# A nanobody on the sheet of a BrnT toxin

The nanobody covered a stretch of β-sheet and neighbouring loops on a bacterial BrnT family toxin, a surface where aliphatic and aromatic side chains lay beside acidic ones.

Target sequence: MHYIHTIDGVKPTFDPKKNAINLRRHKVSLTEGDGVLNDPLALTIEDDTAEGEQRFISIGMNSFGRLMVVVYTHRGENLRFISVRHAEPKERRAYEKGI

Starting nanobody: QVQLVESGGGLVQAGDSLRLSCAASGRTFSISQFAWFRQAPGKEREFVAAIFRSDDLTYYADSVRGRFTISKDNAKNTVNLRMNSLKSEDTAIYYCAALEKSGFTNILNRNSYDYWGQGTQVTVSS

Backbone model:
Amino acid sequence: MHYIHTIDGVKPTFDPKKNAINLRRHKVSLTEGDGVLNDPLALTIEDDTAEGEQRFISIGMNSFGRLMVVVYTHRGENLRFISVRHAEPKERRAYEKGI
Amino acid sequence: QVQLVESGGGLVQAGDSLRLSCAASGRTFSISQFAWFRQAPGKEREFVAAIFRSDDLTYYADSVRGRFTISKDNAKNTVNLRMNSLKSEDTAIYYCAALEKSGFTNILNRNSYDYWGQGTQVTVSS
Repeated sequence: MHYIHTIDGVKPTFDPKKNAINLRRHKVSLTEGDGVLNDPLALTIEDDTAEGEQRFISIGMNSFGRLMVVVYTHRGENLRFISVRHAEPKERRAYEKGI
Repeated sequence: QVQLVESGGGLVQAGDSLRLSCAASGRTFSISQFAWFRQAPGKEREFVAAIFRSDDLTYYADSVRGRFTISKDNAKNTVNLRMNSLKSEDTAIYYCAALEKSGFTNILNRNSYDYWGQGTQVTVSS
């Protein structure tokens, strides 16, 4: 299976304040988004409604085999997670159908 | 409609570099990402690299990661693939592809892409 890598040699980073918000809001750490961008079956969309900073949303399996939804940004060679949550049933069905 | 035309293919020796170019024309404003795929004789067309049109986020197949670089020039509506350290296994017809903005997609899947070029041959001799 072909491997997908979005950013060469750069581990995703996140702001501790954003991680605390994510934990409060979604009950998961931003680190649970790890692996989602390497899922060859991941579904991705660019969210071009955000001002100043391009955002991407990916639905994919994390390193622990859990289906997550990750919102992230890309700056130079750095990838930064903004939000991580479990996929909802509708998103899981979309993932399982593929495209 | 969008038209894609690849160029820059040729015969090179293992270890050489080569640069492919894809010129896009037509209604390109609706394109969300461009990709390169390749097809070796007797094999299925496989993903090589992709880049978003409005950002520099890139994706690479593991077999080319670190050797190939996809880039774009939105002013010229071109997408490029710089291929370094070429191997005989890289021999294939290389296709440029474009995906129209439509929602969540699997970037790796050739069936996600709406427009295709005619391809350019790359041959790597040992």

Numbering runs sequentially along each chain, without an antibody scheme. At the start, CDR3 lay along target L43, T44 and I45, CDR2 covered target E46, F56, Y72 and H74, and the framework met the target's N-terminal segment. All structures and outcomes here are model predictions, untested by experiment. Each round made replacements in the parent sequence, the best design up to that point.

## CDR2 and the target's aromatic patch

Round 1 made Y59I+S112D. Binder Y59 had rested against target I4 and T6 and hydrogen-bonded to target Y72, while S112 had no steady partner. The predicted effect was strongly negative, and no reliable pose emerged. Isoleucine has neither ring nor hydroxyl, which may explain the loss, though S112D could have contributed.

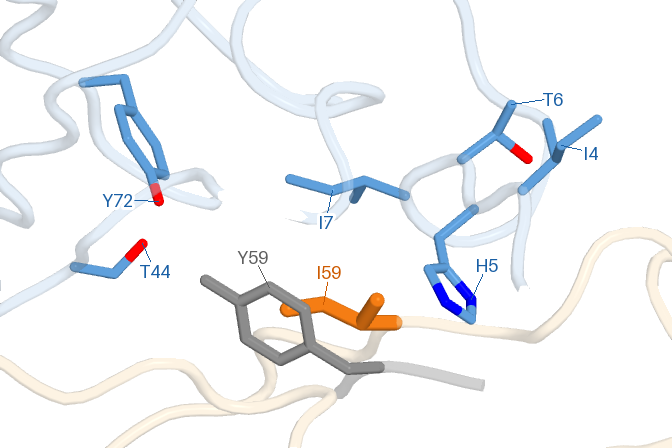
Y59I beside target I4, T6 and Y72, with the old side chain gray, the new one orange and target residues blue. Only one of the repeated predictions is pictured each time, with dashes for its possible hydrogen bonds; some don't hold up in repeat predictions, and the text doesn't count them.

Round 2 tried L57V+K101V. The leucine had touched target I7, F56 and H74, and the lysine had formed a salt bridge with target D48. By the model, this variant was far less likely to bind. Its placement was uncertain; the missing charge or valine's branching near the backbone could have been responsible.

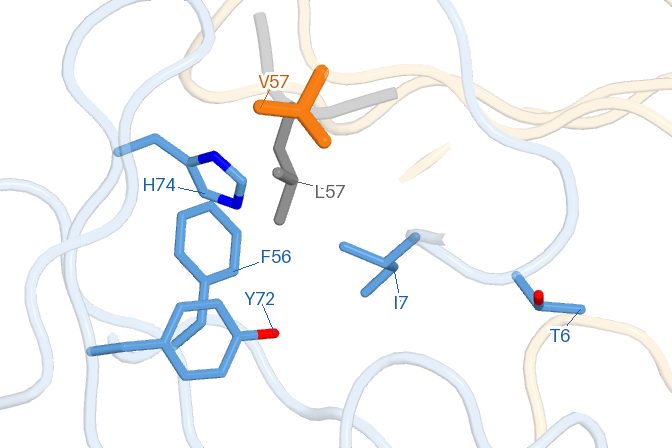
L57V near target I7, F56 and H74.

In round 3, F52W+G103L+S112R enlarged three binder residues. F52 had lain against target E46 and F56, G103 had grazed target T44 and I45, and S112 had made no lasting contact. The modelled interface deteriorated sharply, leaving no dependable pose. Crowding at binder position 52 or 103 was a plausible cause.

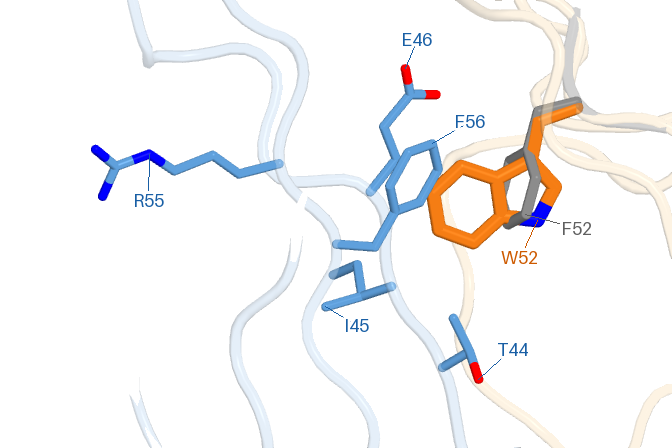
F52W laid onto the parent's pose, near target T44, E46 and F56.

## CDR3 and CDR2 across the sheet

Round 4 combined D56Y+F104M+L108D. Binder D56 had only brushed target H74, F104 had covered target L43, T44, I45, I57 and I59, and L108 had met target I4 and P40. The predicted effect was negative. The complex could not be placed with confidence, perhaps because one nonpolar contact lost its ring and another acquired a charge.

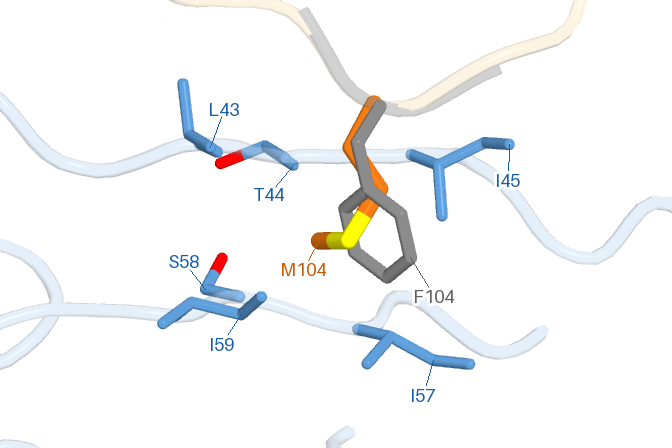
F104M among target L43, I45, I57 and I59.

Round 5, Y59R+N106I, replaced the tyrosine bonded to target Y72 and the asparagine bonded to the backbone of target P40. Binding became much less likely in the model, with no settled arrangement. Isoleucine cannot make a side-chain hydrogen bond, and arginine probably imitated tyrosine poorly.

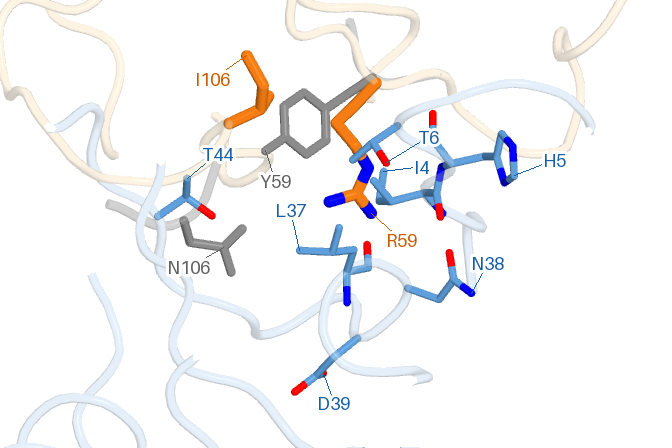
Y59R+N106I laid onto the parent's pose, near target I4, T6, L37 and D39.

Round 6 introduced L57H+F104L+N109D. Binder L57 had contacted target I7, F56 and H74, F104 had occupied the aliphatic patch around target I45, and N109 had lacked a stable partner. The modelled interface deteriorated. H57 added hydrogen bonds to target Y72 and H74, and binder R53 gained a salt bridge to target D48. However, L104 no longer reached target I57, binder S54 lost its bond to target E46, and binder D55 lost packing against target Q54 and F56. The new polar contacts apparently did not repay these losses.

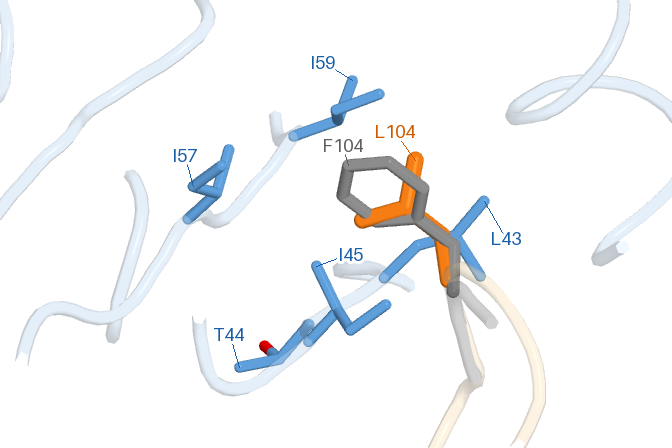
F104L with target L43, I45, I57 and I59.

Round 7 made D56G+L57Q, changing neighbours that had both reached target H74, the aspartate only faintly. The predicted effect was strongly negative, and the pose was unresolved. Glycine may have loosened the loop while glutamine brought a polar group to a largely nonpolar contact.

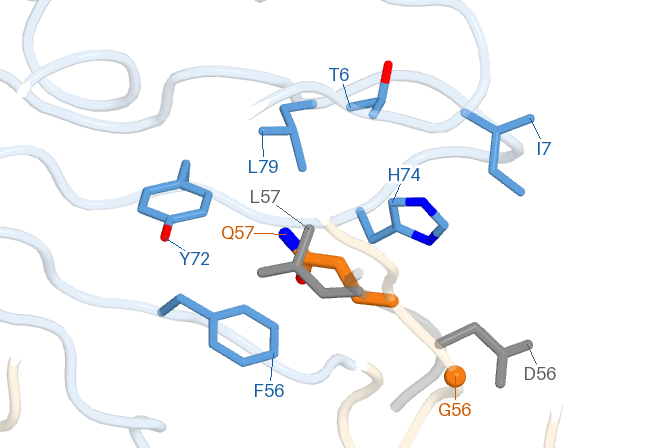
D56G+L57Q near target I7, F56 and H74.

Round 8 tested F52L+S54N+L57D. Binder F52 and L57 had shared target F56, and S54 had hydrogen-bonded to target E46. The model judged the variant far less likely to bind and gave no trustworthy geometry. Removing a ring and adding a carboxylate beside target F56 probably suited that surface badly.

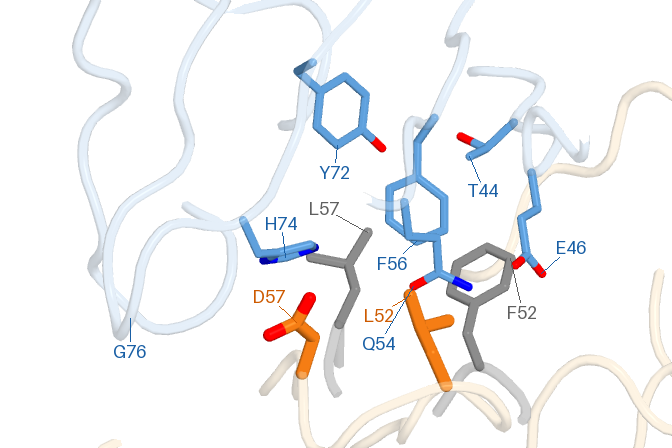
F52L+L57D around target E46, F56 and H74.

Round 9 paired Q33I+F104W. Binder Q33, in CDR1, had no steady contact, whereas F104 had spanned target L43, T44, I45, I57 and I59. The predicted effect was positive, and the variant became the parent sequence. W104 kept the same partners, although binder D55 lost contact with target Q54 and binder R65 lost its salt bridge to target D8. The larger indole may have covered the patch more fully, but an indirect contribution from Q33I remained possible.

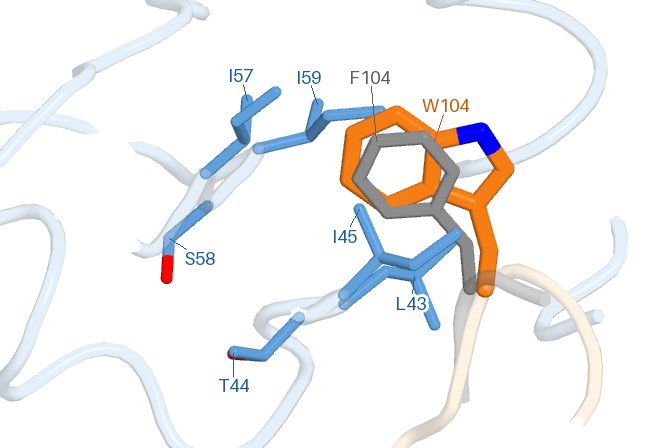
F104W among target L43, T44, I45, I57 and I59.

## The loop around target P40 and the CDR2 contacts

Round 10 applied G103S+L108E to the new parent. The glycine had skimmed target T44 and I45, and the leucine had leaned on target I4 and P40. The modelled interface deteriorated greatly. S103 stayed marginal and E108 kept target P40 but lost I4, while binder N106 gained contact with target L41. A charge at a formerly nonpolar contact seemed the likelier cause.

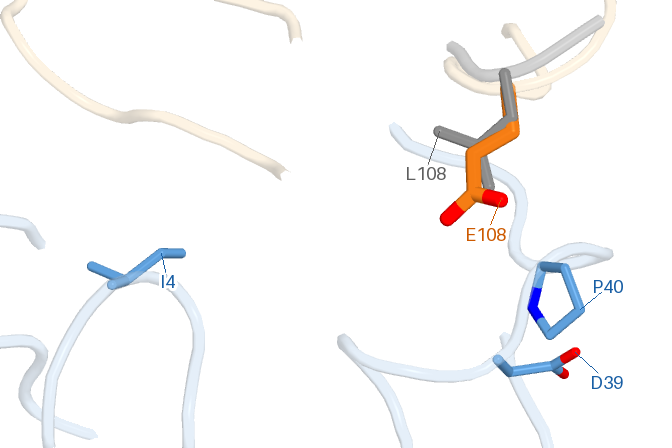
L108E beside target I4, D39 and P40.

Round 11, S54E+L57N, altered the serine bonded to target E46 and the leucine beside target F56 and H74. The predicted effect was strongly negative, with no convincing pose. Repulsion between the new glutamate and target E46 was one reasonable explanation.

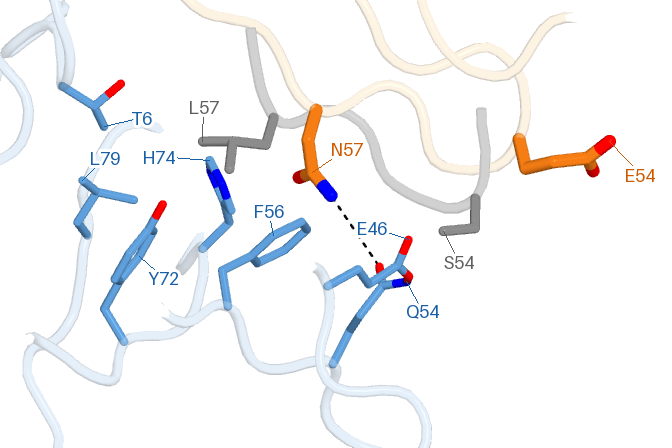
S54E+L57N near target E46, F56 and H74.

Round 12 made L57A+T105V+L108Y. Binder L57 had touched target I7, F56 and H74, T105 had paired backbone to backbone with target T44, and L108 had met target I4 and P40. The modelled interface improved, and all three replacements entered the parent sequence.

The pose shifted. A57 retained target F56 and H74, V105 preserved the backbone bond, and Y108 lay against target L37 and P40, hydrogen-bonding to the L37 backbone. Binder Y59 gained packing and a hydrogen bond with target H74, while binder D55 left target F56 and H74 and sat near the like-charged target E46. The small alanine may have allowed a shift that both tyrosines stabilized, though no replacement was tested alone.

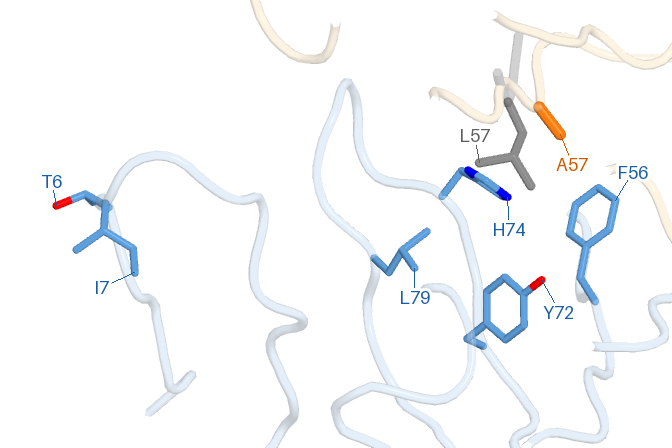
L57A with target I7, F56, Y72 and H74.

Round 13 tried D55N+Y59H+Y108T. Binder D55 had been close to target E46, Y59 had bonded to target Y72 and H74, and Y108 had engaged target L37 and P40. By the model, binding was far less likely. N55 and H59 made only glancing contacts, T108 bonded to the backbone of target P40, and binder R65 lost target V10. Losing both tyrosines probably outweighed any relief of repulsion.

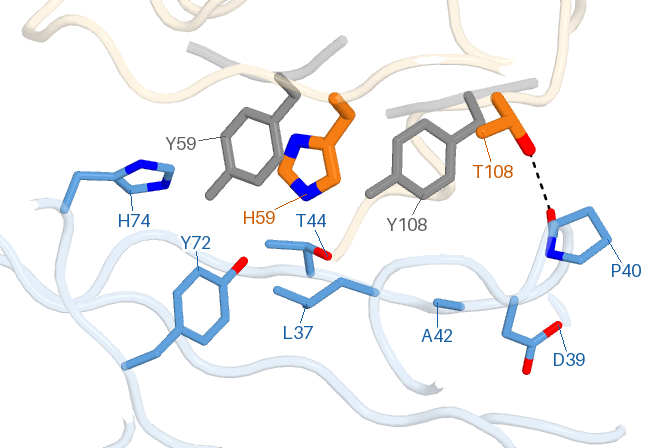
Y59H+Y108T near target L37, P40, Y72 and H74.

## The acidic edge at target E46

Round 14 introduced S54L+T58Y+G103S. Binder S54 had hydrogen-bonded to target E46; T58 had lightly touched target H74, as G103 had target T44 and I45. The predicted effect was negative. Y58 reached target G76 and E77 and bonded to the G76 backbone, S103 remained peripheral, and L54 found no steady partner. The bond to target E46 may have been worth more than the added contacts.

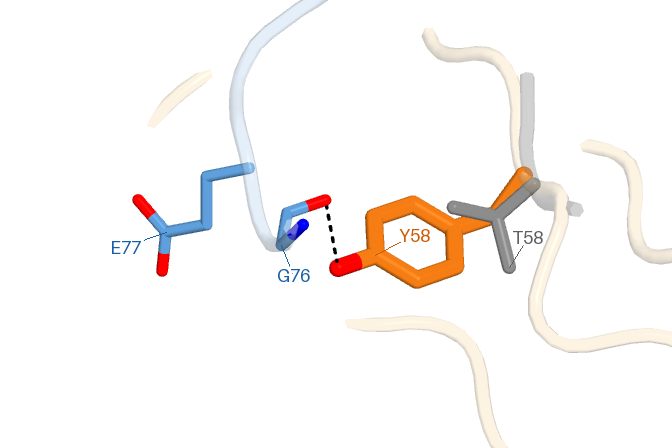
T58Y beside target G76 and E77.

Round 15 combined D55S+I107L. The aspartate had faced target E46, and the isoleucine had rested on target T44. This variant was more likely to bind, by the model, and became the parent sequence. S55 hydrogen-bonded to target E46 and touched target Q54, L107 kept target T44, and binder Y59 added packing with target Y72. Exchanging repulsion for a hydrogen bond was the likely benefit, although I107L could have shared the credit.

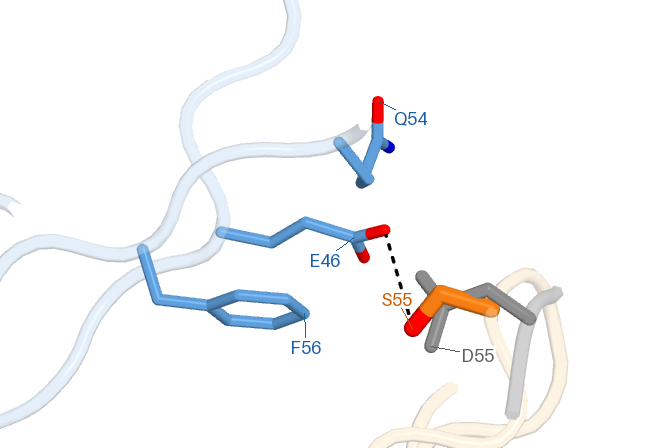
D55S with target E46, Q54 and F56.

Round 16 made S55H+Y59L+Y108E. All three old residues had formed hydrogen bonds: S55 to target E46, Y59 to target Y72 and H74, and Y108 to the backbone of target L37. The modelled interface deteriorated severely, and no pose was credible. Removing these hydroxyls together probably dismantled much of the polar network.

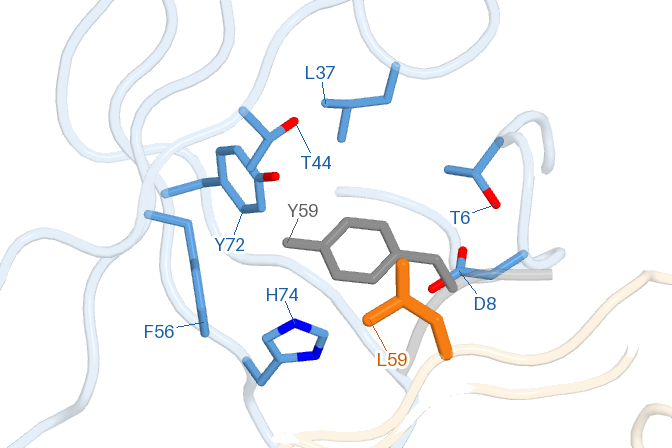
Y59L near target L37, Y72 and H74.

## The aliphatic patch beneath CDR3

Round 17 tested K101Q+W104L+N106Y. Binder K101 by then had no steady contact, W104 had covered the patch around target I45, and N106 had bonded to the backbone of target P40. The predicted effect was strongly negative, and the binder's position was indeterminate. Leucine may have underfilled the patch, consistent with round 6, while tyrosine was perhaps too large to replace the asparagine.

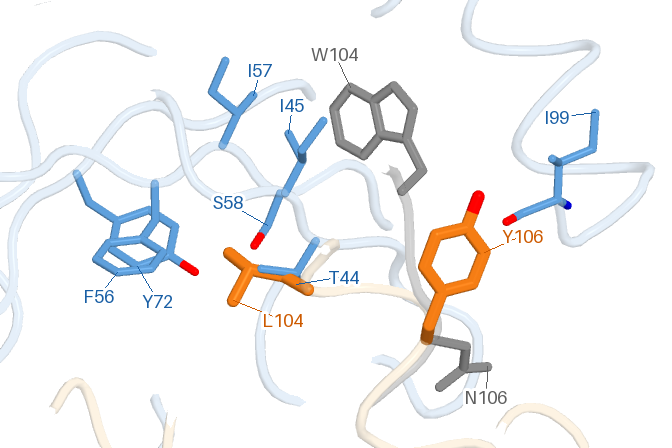
W104L+N106Y laid onto the parent's pose, near target T44, I45 and I57.

Round 18 tried S55M+W104D+L107Y. Binder S55 had bonded to target E46, W104 had lain across target L43, I45, I57 and I59, and L107 had touched target T44. The model rated binding far less likely and could not place the variant reliably. Aspartate against a hydrophobic surface was the most evident suspect, though the other replacements may also have hurt.

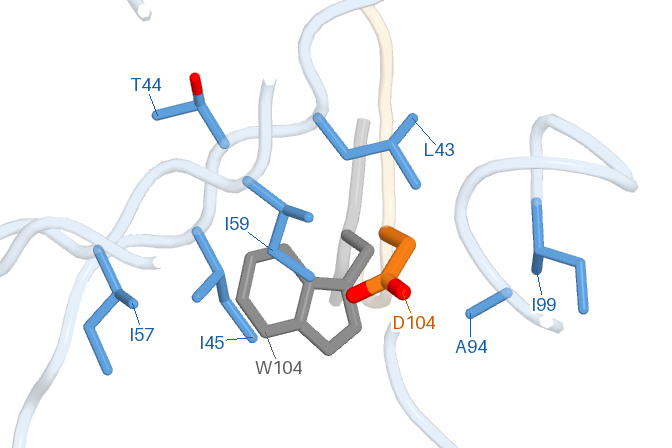
W104D laid onto the parent's pose, among target L43, I45, I57 and I59.

## The whole interface

The best design came from round 15 and carried Q33I+D55S+L57A+F104W+T105V+I107L+L108Y. Its interface was predicted with confidence, and by the model it was far more likely to bind than the starting nanobody.

Final sequence: QVQLVESGGGLVQAGDSLRLSCAASGRTFSISIFAWFRQAPGKEREFVAAIFRSSDATYYADSVRGRFTISKDNAKNTVNLRMNSLKSEDTAIYYCAALEKSGWVNLYNRNSYDYWGQGTQVTVSS

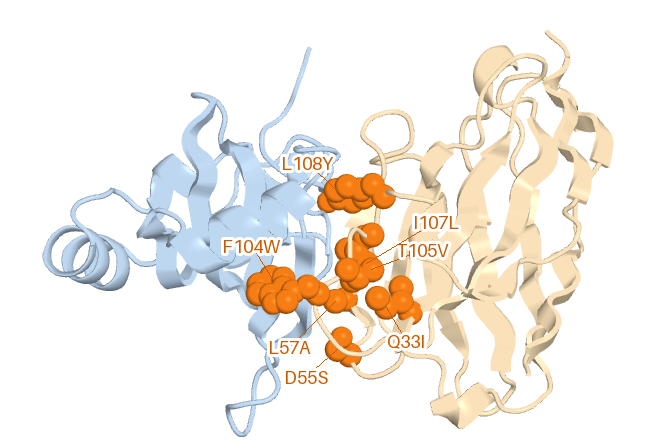
The final complex, with the target pale blue, the binder pale orange and side chains that differ from the start as orange spheres.

Because replacements always came in groups, preferences at single positions are inferences. In CDR3, the predictions favor a large aromatic at 104, over target L43, I45, I57 and I59. Next to it they favor a backbone bond from 105 to target T44, asparagine at 106 for the backbone of target P40, an aliphatic residue at 107, and tyrosine at 108 to reach target L37.

In CDR2, they favor phenylalanine at 52 against target F56, small hydroxyl side chains at 54 and 55 for target E46, and tyrosine at 59 bridging target Y72 and H74. Alanine suffices at 57 in the shifted pose.

The predictions argue against acidic residues facing target E46 or at binder positions 104 and 108, polar residues at binder position 57, and removal of the binder's rings at 59 and 104. They also disfavor new peripheral contacts gained at the expense of these central ones.